The starting design was a nanobody set against a DUF503 domain-containing protein from Chloroflexota. All structures and binding outcomes described here came from computation, and none was measured. Residues are numbered sequentially along each chain, not by an antibody scheme.

Target: MYVSGVTIRFSIKWSKSLKDKRSFTNSFKKKLQSKFNISISEIDDIDSIKFAHFGIVTTASSYKIISNRINKIYEYLNKSYLEAEMIKLEKFDLS

Starting design: DVQLVESGGGLVQPGGSLRLSCAASESTIEDKNMAWYRQGPGEQRELVAVIAFFDFIRYADSVKGRFTISRDNAKNMVYLLMSNLRPEDTAVYYCNRSKGGPWGQGTQVTVSS

The binder leaned chiefly on CDR2. Its Phe54 lay against target Phe24, Ser27, Phe28, Lys31 and Tyr81, on a largely helical surface. Beside it, binder Phe53 met target Tyr76, Lys79 and Tyr81, while binder Phe56 covered target Trp14, Ser23, Phe24 and Glu83. Binder Val50 touched the target loop at Leu82 and Glu83, and binder Arg58 reached Trp14 and Glu83.

CDR1 supplied polar contacts. Its Asp31 formed salt bridges with target Lys31 and Lys35 and hydrogen bonds with Tyr76 and, through the backbone, Lys79. Binder Asn33 hydrogen-bonded to the backbone of target Ser80.

## Step 1: D31I and N33G

D31I with N33G: a far worse binder, by prediction. The model could not place the variant reliably on the target. Isoleucine cannot pair with target Lys31 and Lys35 as aspartate had, and glycine has no side chain to offer the Ser80 backbone. Either loss in CDR1 could have been responsible, and the starting design remained the running best.

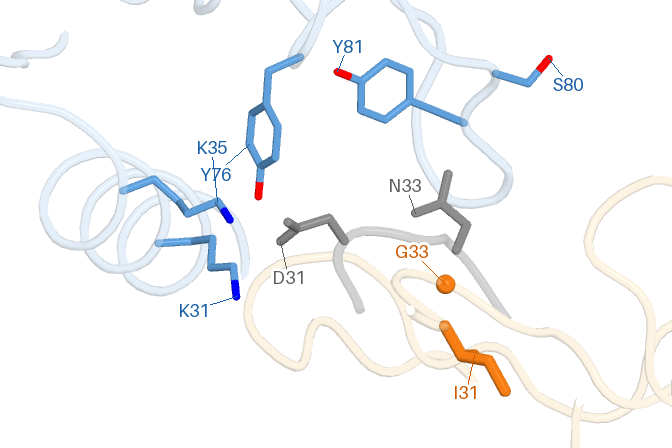
D31I and N33G, laid onto the earlier pose near target Lys31, Lys35, Tyr76 and Ser80, with old side chains gray, new ones orange and target residues blue. Here and below, any dashes link polar atoms that lie close in one sampled model; the text counts only contacts that most of the models share.

## Step 2: R58L

For this binder, R58L was predicted to hinder binding severely. Arg58 in CDR2 had rested against target Trp14 and formed a salt bridge with Glu83. With the shorter, uncharged leucine, no dependable pose emerged, suggesting that arginine's reach or charge mattered at this edge. The swap was dropped.

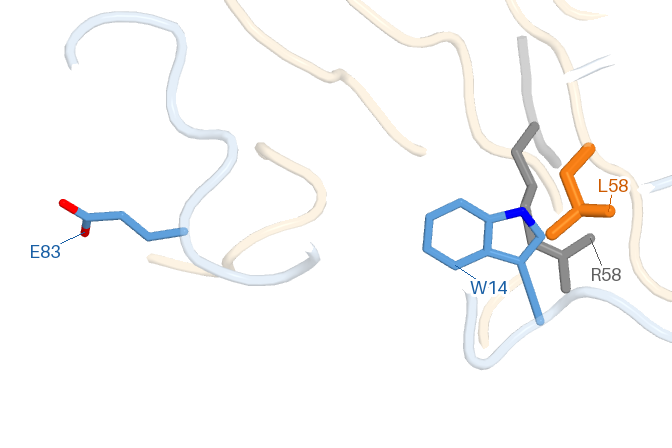
R58L beside target Trp14 and Glu83.

## Step 3: K32Y

Here K32Y raised predicted binding, and the variant became the running best. Neither residue at this CDR1 position held a steady contact with the target. Elsewhere, binder Phe53 gained packing on target Lys31, while binder Asp31 lost its salt bridge to that lysine and Phe54 left target Tyr81. These mixed changes did not explain the gain, which may have been an indirect effect on the loop.

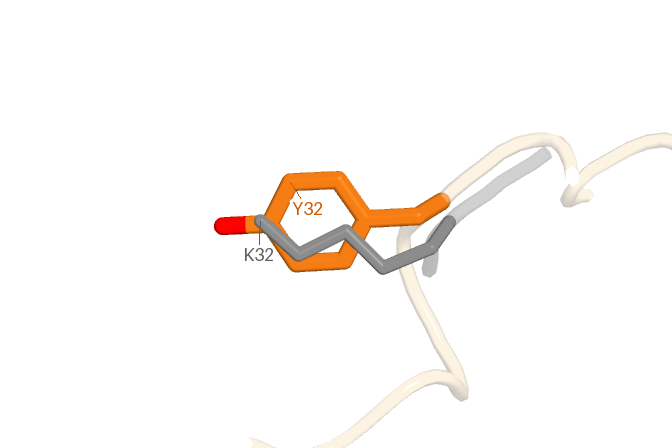
K32Y, with no target residue close enough to be drawn.

## Step 4: F53V and F54N

Together, F53V and F54N were expected to weaken the complex greatly. These CDR2 rings had covered a stretch of the target from Phe24 and Phe28 across to Tyr76 and Tyr81. Valine is much smaller and asparagine is polar, so the pair probably gave up too much hydrophobic contact. The variant had no convincing pose and was discarded.

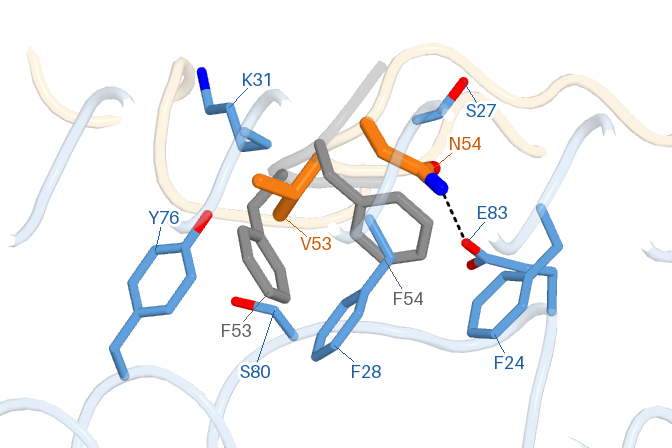
F53V and F54N near target Phe24, Phe28, Lys31 and Tyr76.

## Step 5: N33T and F56Q

The N33T and F56Q variant was predicted to show far weaker binding than the running best. Its position on the target was uncertain. Threonine may have been too short to copy Asn33's hydrogen bond to the target Ser80 backbone, and glutamine lacked the ring that Phe56 had laid against target Trp14 and Phe24. The effects could not be separated, and neither swap was kept.

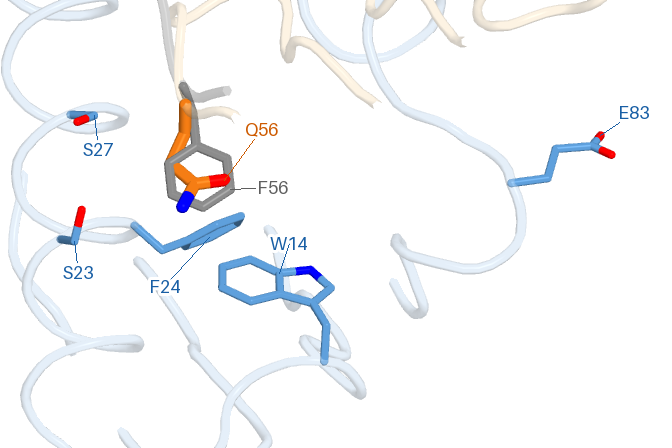
F56Q near target Trp14, Ser23, Phe24 and Glu83.

## Step 6: F53W and K99S

F53W with K99S: a better binder in the model. Trp53 kept the phenylalanine's contacts, extended to target Phe28, Leu32 and Leu77, and hydrogen-bonded to Tyr81. In CDR3, Lys99 had packed on target Leu82, whereas Ser99 only grazed Ser80.

Binder Glu30 and Asp55 also gained salt bridges to target Lys35 and Lys31, respectively, and binder Ser98 bonded to the Ser80 backbone. The larger indole filling a hydrophobic space between helices was a plausible explanation, although neither swap was tested alone. Both were carried forward.

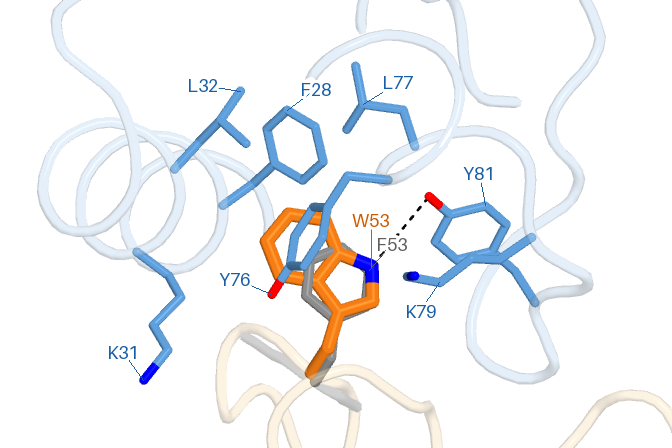
F53W among target Phe28, Leu32, Tyr76, Leu77 and Tyr81.

## Step 7: A52Y and R97M

For this binder, A52Y with R97M helped computed binding greatly, and both entered the running best. Ala52 in CDR2 had touched target Glu83. Tyr52 instead packed on target Tyr81 and hydrogen-bonded to its backbone. Position 97 in CDR3 made no steady target contact before or after.

Binder Tyr32 now rested on target Lys79 and Asn33 on Tyr81, while binder Phe54, Phe56 and Arg58 stopped packing on Glu83. The contacts pointed to Tyr52, but an indirect contribution from Met97 remained possible.

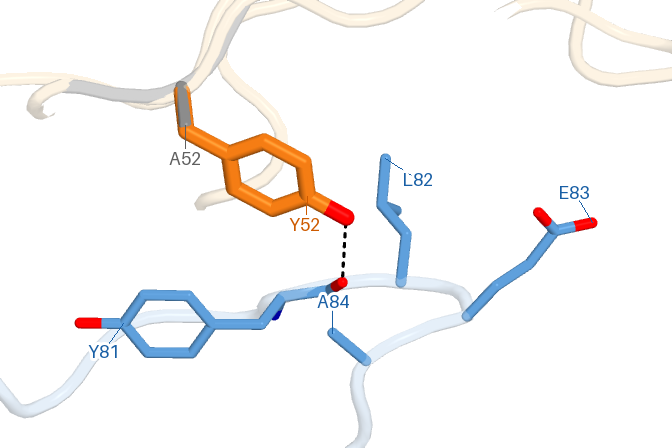
A52Y beside target Tyr81, Leu82, Glu83 and Ala84.

## Step 8: Y52I

Here Y52I lowered predicted binding sharply. Isoleucine packed on target Glu83 and lost both the packing and the hydrogen bond at Tyr81. Binder Tyr32 also left target Lys79, and framework Leu47 left Leu82. New contacts from binder Val50 and Arg58 to Glu83 evidently did not compensate. Hydrophobic bulk alone seemed insufficient at position 52, and tyrosine stayed.

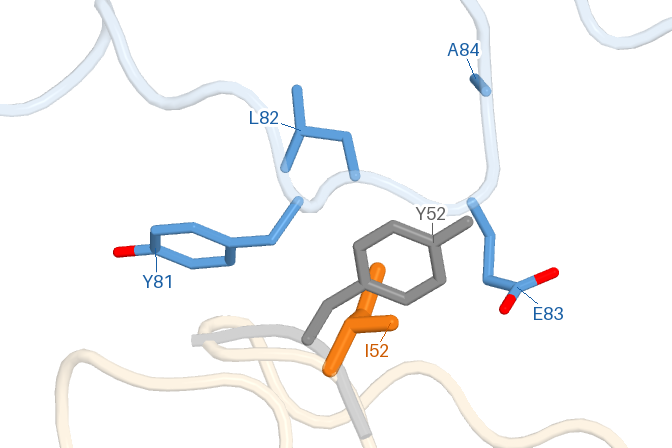
Y52I next to target Tyr81, Leu82 and Glu83.

## Step 9: V50M and S98T

V50M and S98T together were expected to weaken the complex. Val50 in CDR2 and Ser98 in CDR3 had both packed on target Leu82. Met50 found no steady contact, Thr98 merely brushed Tyr81, and binder Leu47 lost Leu82 as well. Binder Tyr52 picked up target Phe24 and Glu85. The larger side chains may have disturbed a close fit around Leu82, and the pair was set aside.

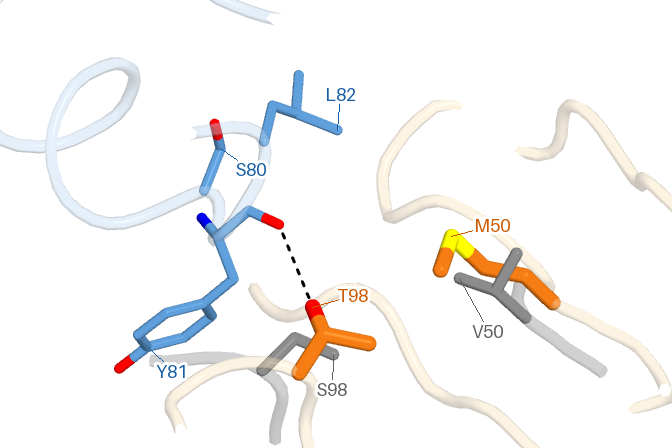
V50M and S98T near target Ser80, Tyr81 and Leu82.

## Step 10: S98G

The S98G variant was predicted to show weaker binding than the running best. Glycine kept only a faint touch on target Ser80 and Leu82, where serine had packed on the leucine. Binder Tyr52 again reached target Phe24 and Glu85, and lost its bond to the Tyr81 backbone. Serine, which was retained, may have helped through direct contact or by steadying CDR3.

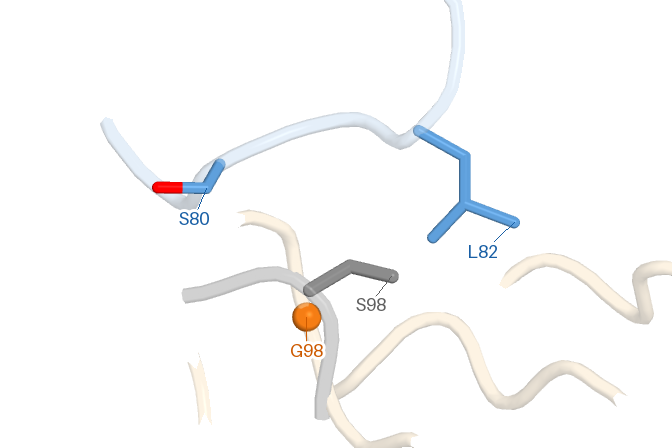
S98G near target Ser80 and Leu82.

## Step 11: E30R

E30R: a worse binder, as modelled. Glu30 in CDR1 had only skirted target Lys31 and Tyr76, and arginine made no lasting contact. Binder Tyr52 and Trp53 both lost packing on target Tyr81, with Tyr52 giving up its backbone bond and turning to Phe24 and Glu85. A positive charge near the target's lysines may have been unfavorable, so glutamate stayed.

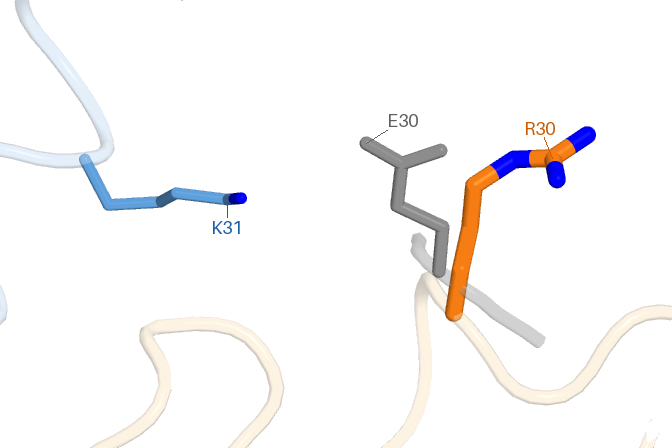
E30R near target Lys31.

## Step 12: D31S and F54Y

For this binder, D31S with F54Y was predicted to hinder binding badly, and no trustworthy pose was found. Serine removed the charge that had paired with target Lys35. Tyrosine added a hydroxyl to the ring lying against target Phe24 and Phe28, where burying a polar group could be costly. Either might explain the result, and both were rejected.

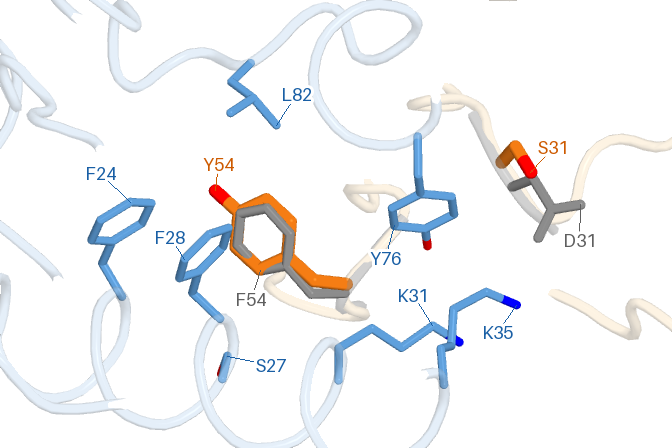
D31S and F54Y near target Phe24, Phe28, Lys35 and Tyr76.

## Step 13: D31G and A35I

Here D31G with A35I lowered computed binding. Gly31 scarcely met target Tyr76 and Lys79, and the aspartate's salt bridge to Lys35 and its hydrogen bonds were gone. Ile35, also in CDR1, packed on target Leu82, which alanine had hardly reached. However, binder Leu47 lost that leucine, and Asn33 lost target Ser80 and Tyr81. The new packing apparently did not repay these losses, and the running best was unchanged.

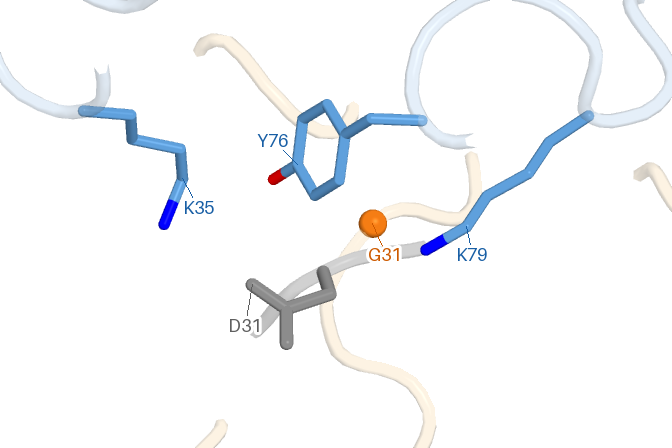
D31G beside target Lys35, Tyr76 and Lys79.

## Step 14: Y52S

Y52S was expected to weaken the complex substantially. Serine made only marginal contact with target Glu83 and none of tyrosine's contacts with Tyr81. Binder Asn33 lost its packing on Tyr81, Trp53 its hydrogen bond there, and Tyr32 its contact with target Lys79. Read alongside Y52I, this suggested that position 52 needed tyrosine's combination of a long, flat ring and a hydroxyl. The swap was not kept.

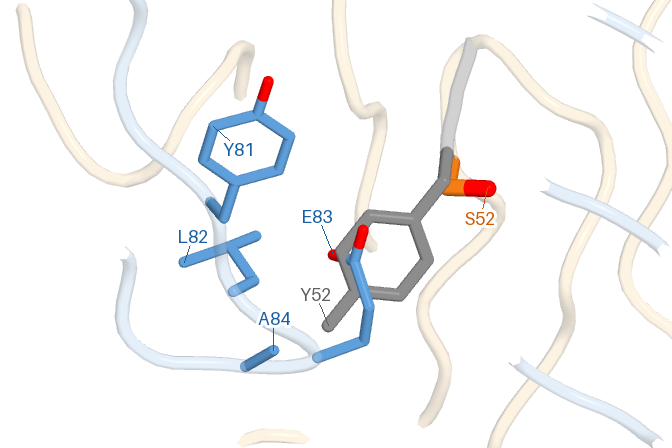
Y52S beside target Tyr81, Leu82 and Glu83.

## Step 15: Y32F and F54M

The Y32F and F54M variant was expected to show much weaker binding than the running best. The model gave it no settled placement. Phenylalanine removed the hydroxyl from the CDR1 ring resting on target Lys79, while methionine put a flexible chain where a rigid ring had met target Phe24, Phe28 and Tyr81. Lost aromatic packing was a reasonable but unproven explanation, and both swaps were discarded.

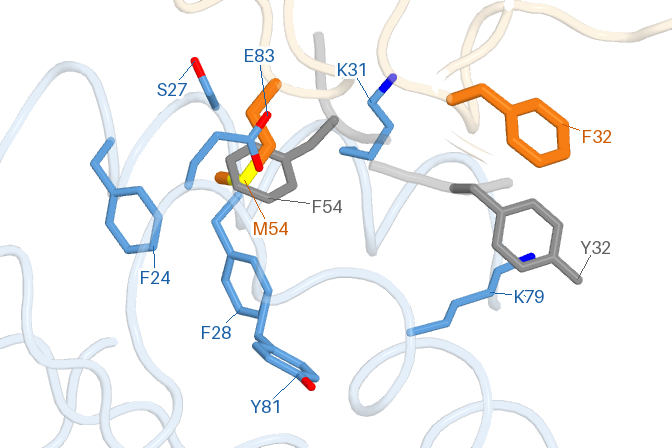
Y32F and F54M near target Phe24, Phe28, Lys79 and Tyr81.

## Step 16: A35L and F54W

A35L with F54W: a much worse binder, according to the prediction. Leu35 packed on target Leu82, which alanine had only grazed. Trp54 kept most of the phenylalanine's partners and reached target Phe10, but lost Tyr81. Binder Asp31 lost its backbone bond with target Lys79, Tyr52 its bond to Tyr81, and Leu47 its contact with Leu82. Extra bulk at either site may have displaced the binder, and neither swap was adopted.

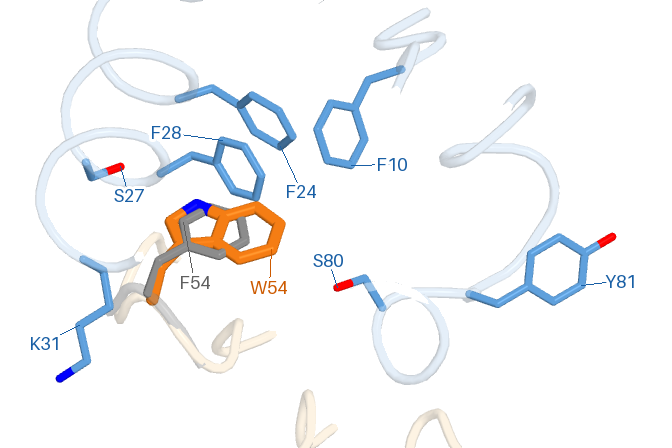
F54W among target Phe10, Phe24, Phe28 and Tyr81.

## Step 17: Y52T and W53F

For this binder, Y52T with W53F hindered predicted binding heavily, leaving no credible pose. Threonine lacked the reach that had brought Tyr52 to target Tyr81. Phenylalanine could not supply the indole's hydrogen bond and had earlier fallen short of target Phe28, Leu32 and Leu77. The other swaps of Tyr52 suggested that its loss could suffice, but both changes may have contributed. The running best stood.

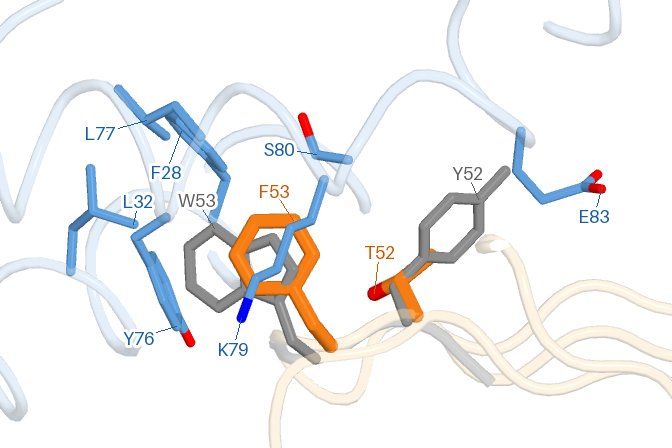
Y52T and W53F near target Phe28, Leu32, Tyr76, Leu77 and Glu83.

## The design and its target

The best design overall came from step 7 and carried K32Y, A52Y, F53W, R97M and K99S. It was predicted to bind far better than the starting design, with a confidently modelled interface.

Final design: DVQLVESGGGLVQPGGSLRLSCAASESTIEDYNMAWYRQGPGEQRELVAVIYWFDFIRYADSVKGRFTISRDNAKNMVYLLMSNLRPEDTAVYYCNMSSGGPWGQGTQVTVSS

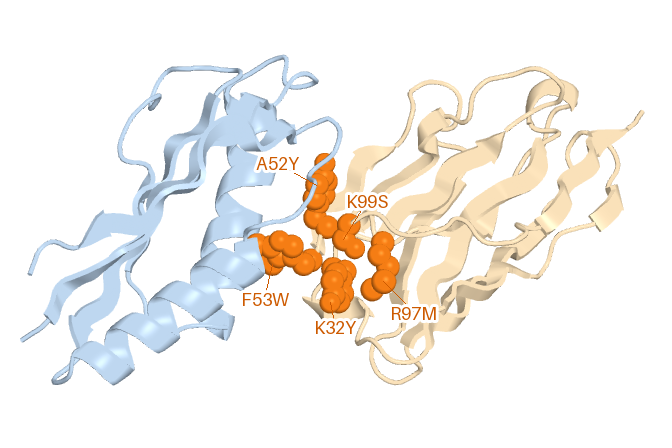
The final complex, with the target pale blue, the binder pale orange and the side chains that differ from the start shown as orange spheres.

The predictions favored an aromatic CDR2: Tyr52 against target Tyr81 and its backbone, Trp53 reaching Phe28, Leu32 and Leu77, Phe54 on Phe24 and Phe28, and Phe56 on Trp14 and Phe24. The evidence was most direct for Tyr52, since the others were changed only in paired swaps.

Around this core, they favored acidic side chains at binder positions 30, 31 and 55, near target Lys31 and Lys35. Binder Tyr32 lay against target Lys79, Asn33 bonded to the Ser80 backbone, and Arg58 lay on Trp14. Target Leu82 appeared well served by binder Leu47, Val50 and Ser98, with a small alanine nearby at position 35.

The changes to avoid, on these predictions, were isoleucine or serine at binder position 52, leucine at 58, glycine at 98 and arginine at 30. Every variant that replaced Asp31, Asn33 or Phe54, or added bulk around target Leu82, also fared worse, though always with a second swap present. Contacts gained with target Glu83 or Glu85 did not appear to make up for those lost along the loop from Lys79 to Leu82.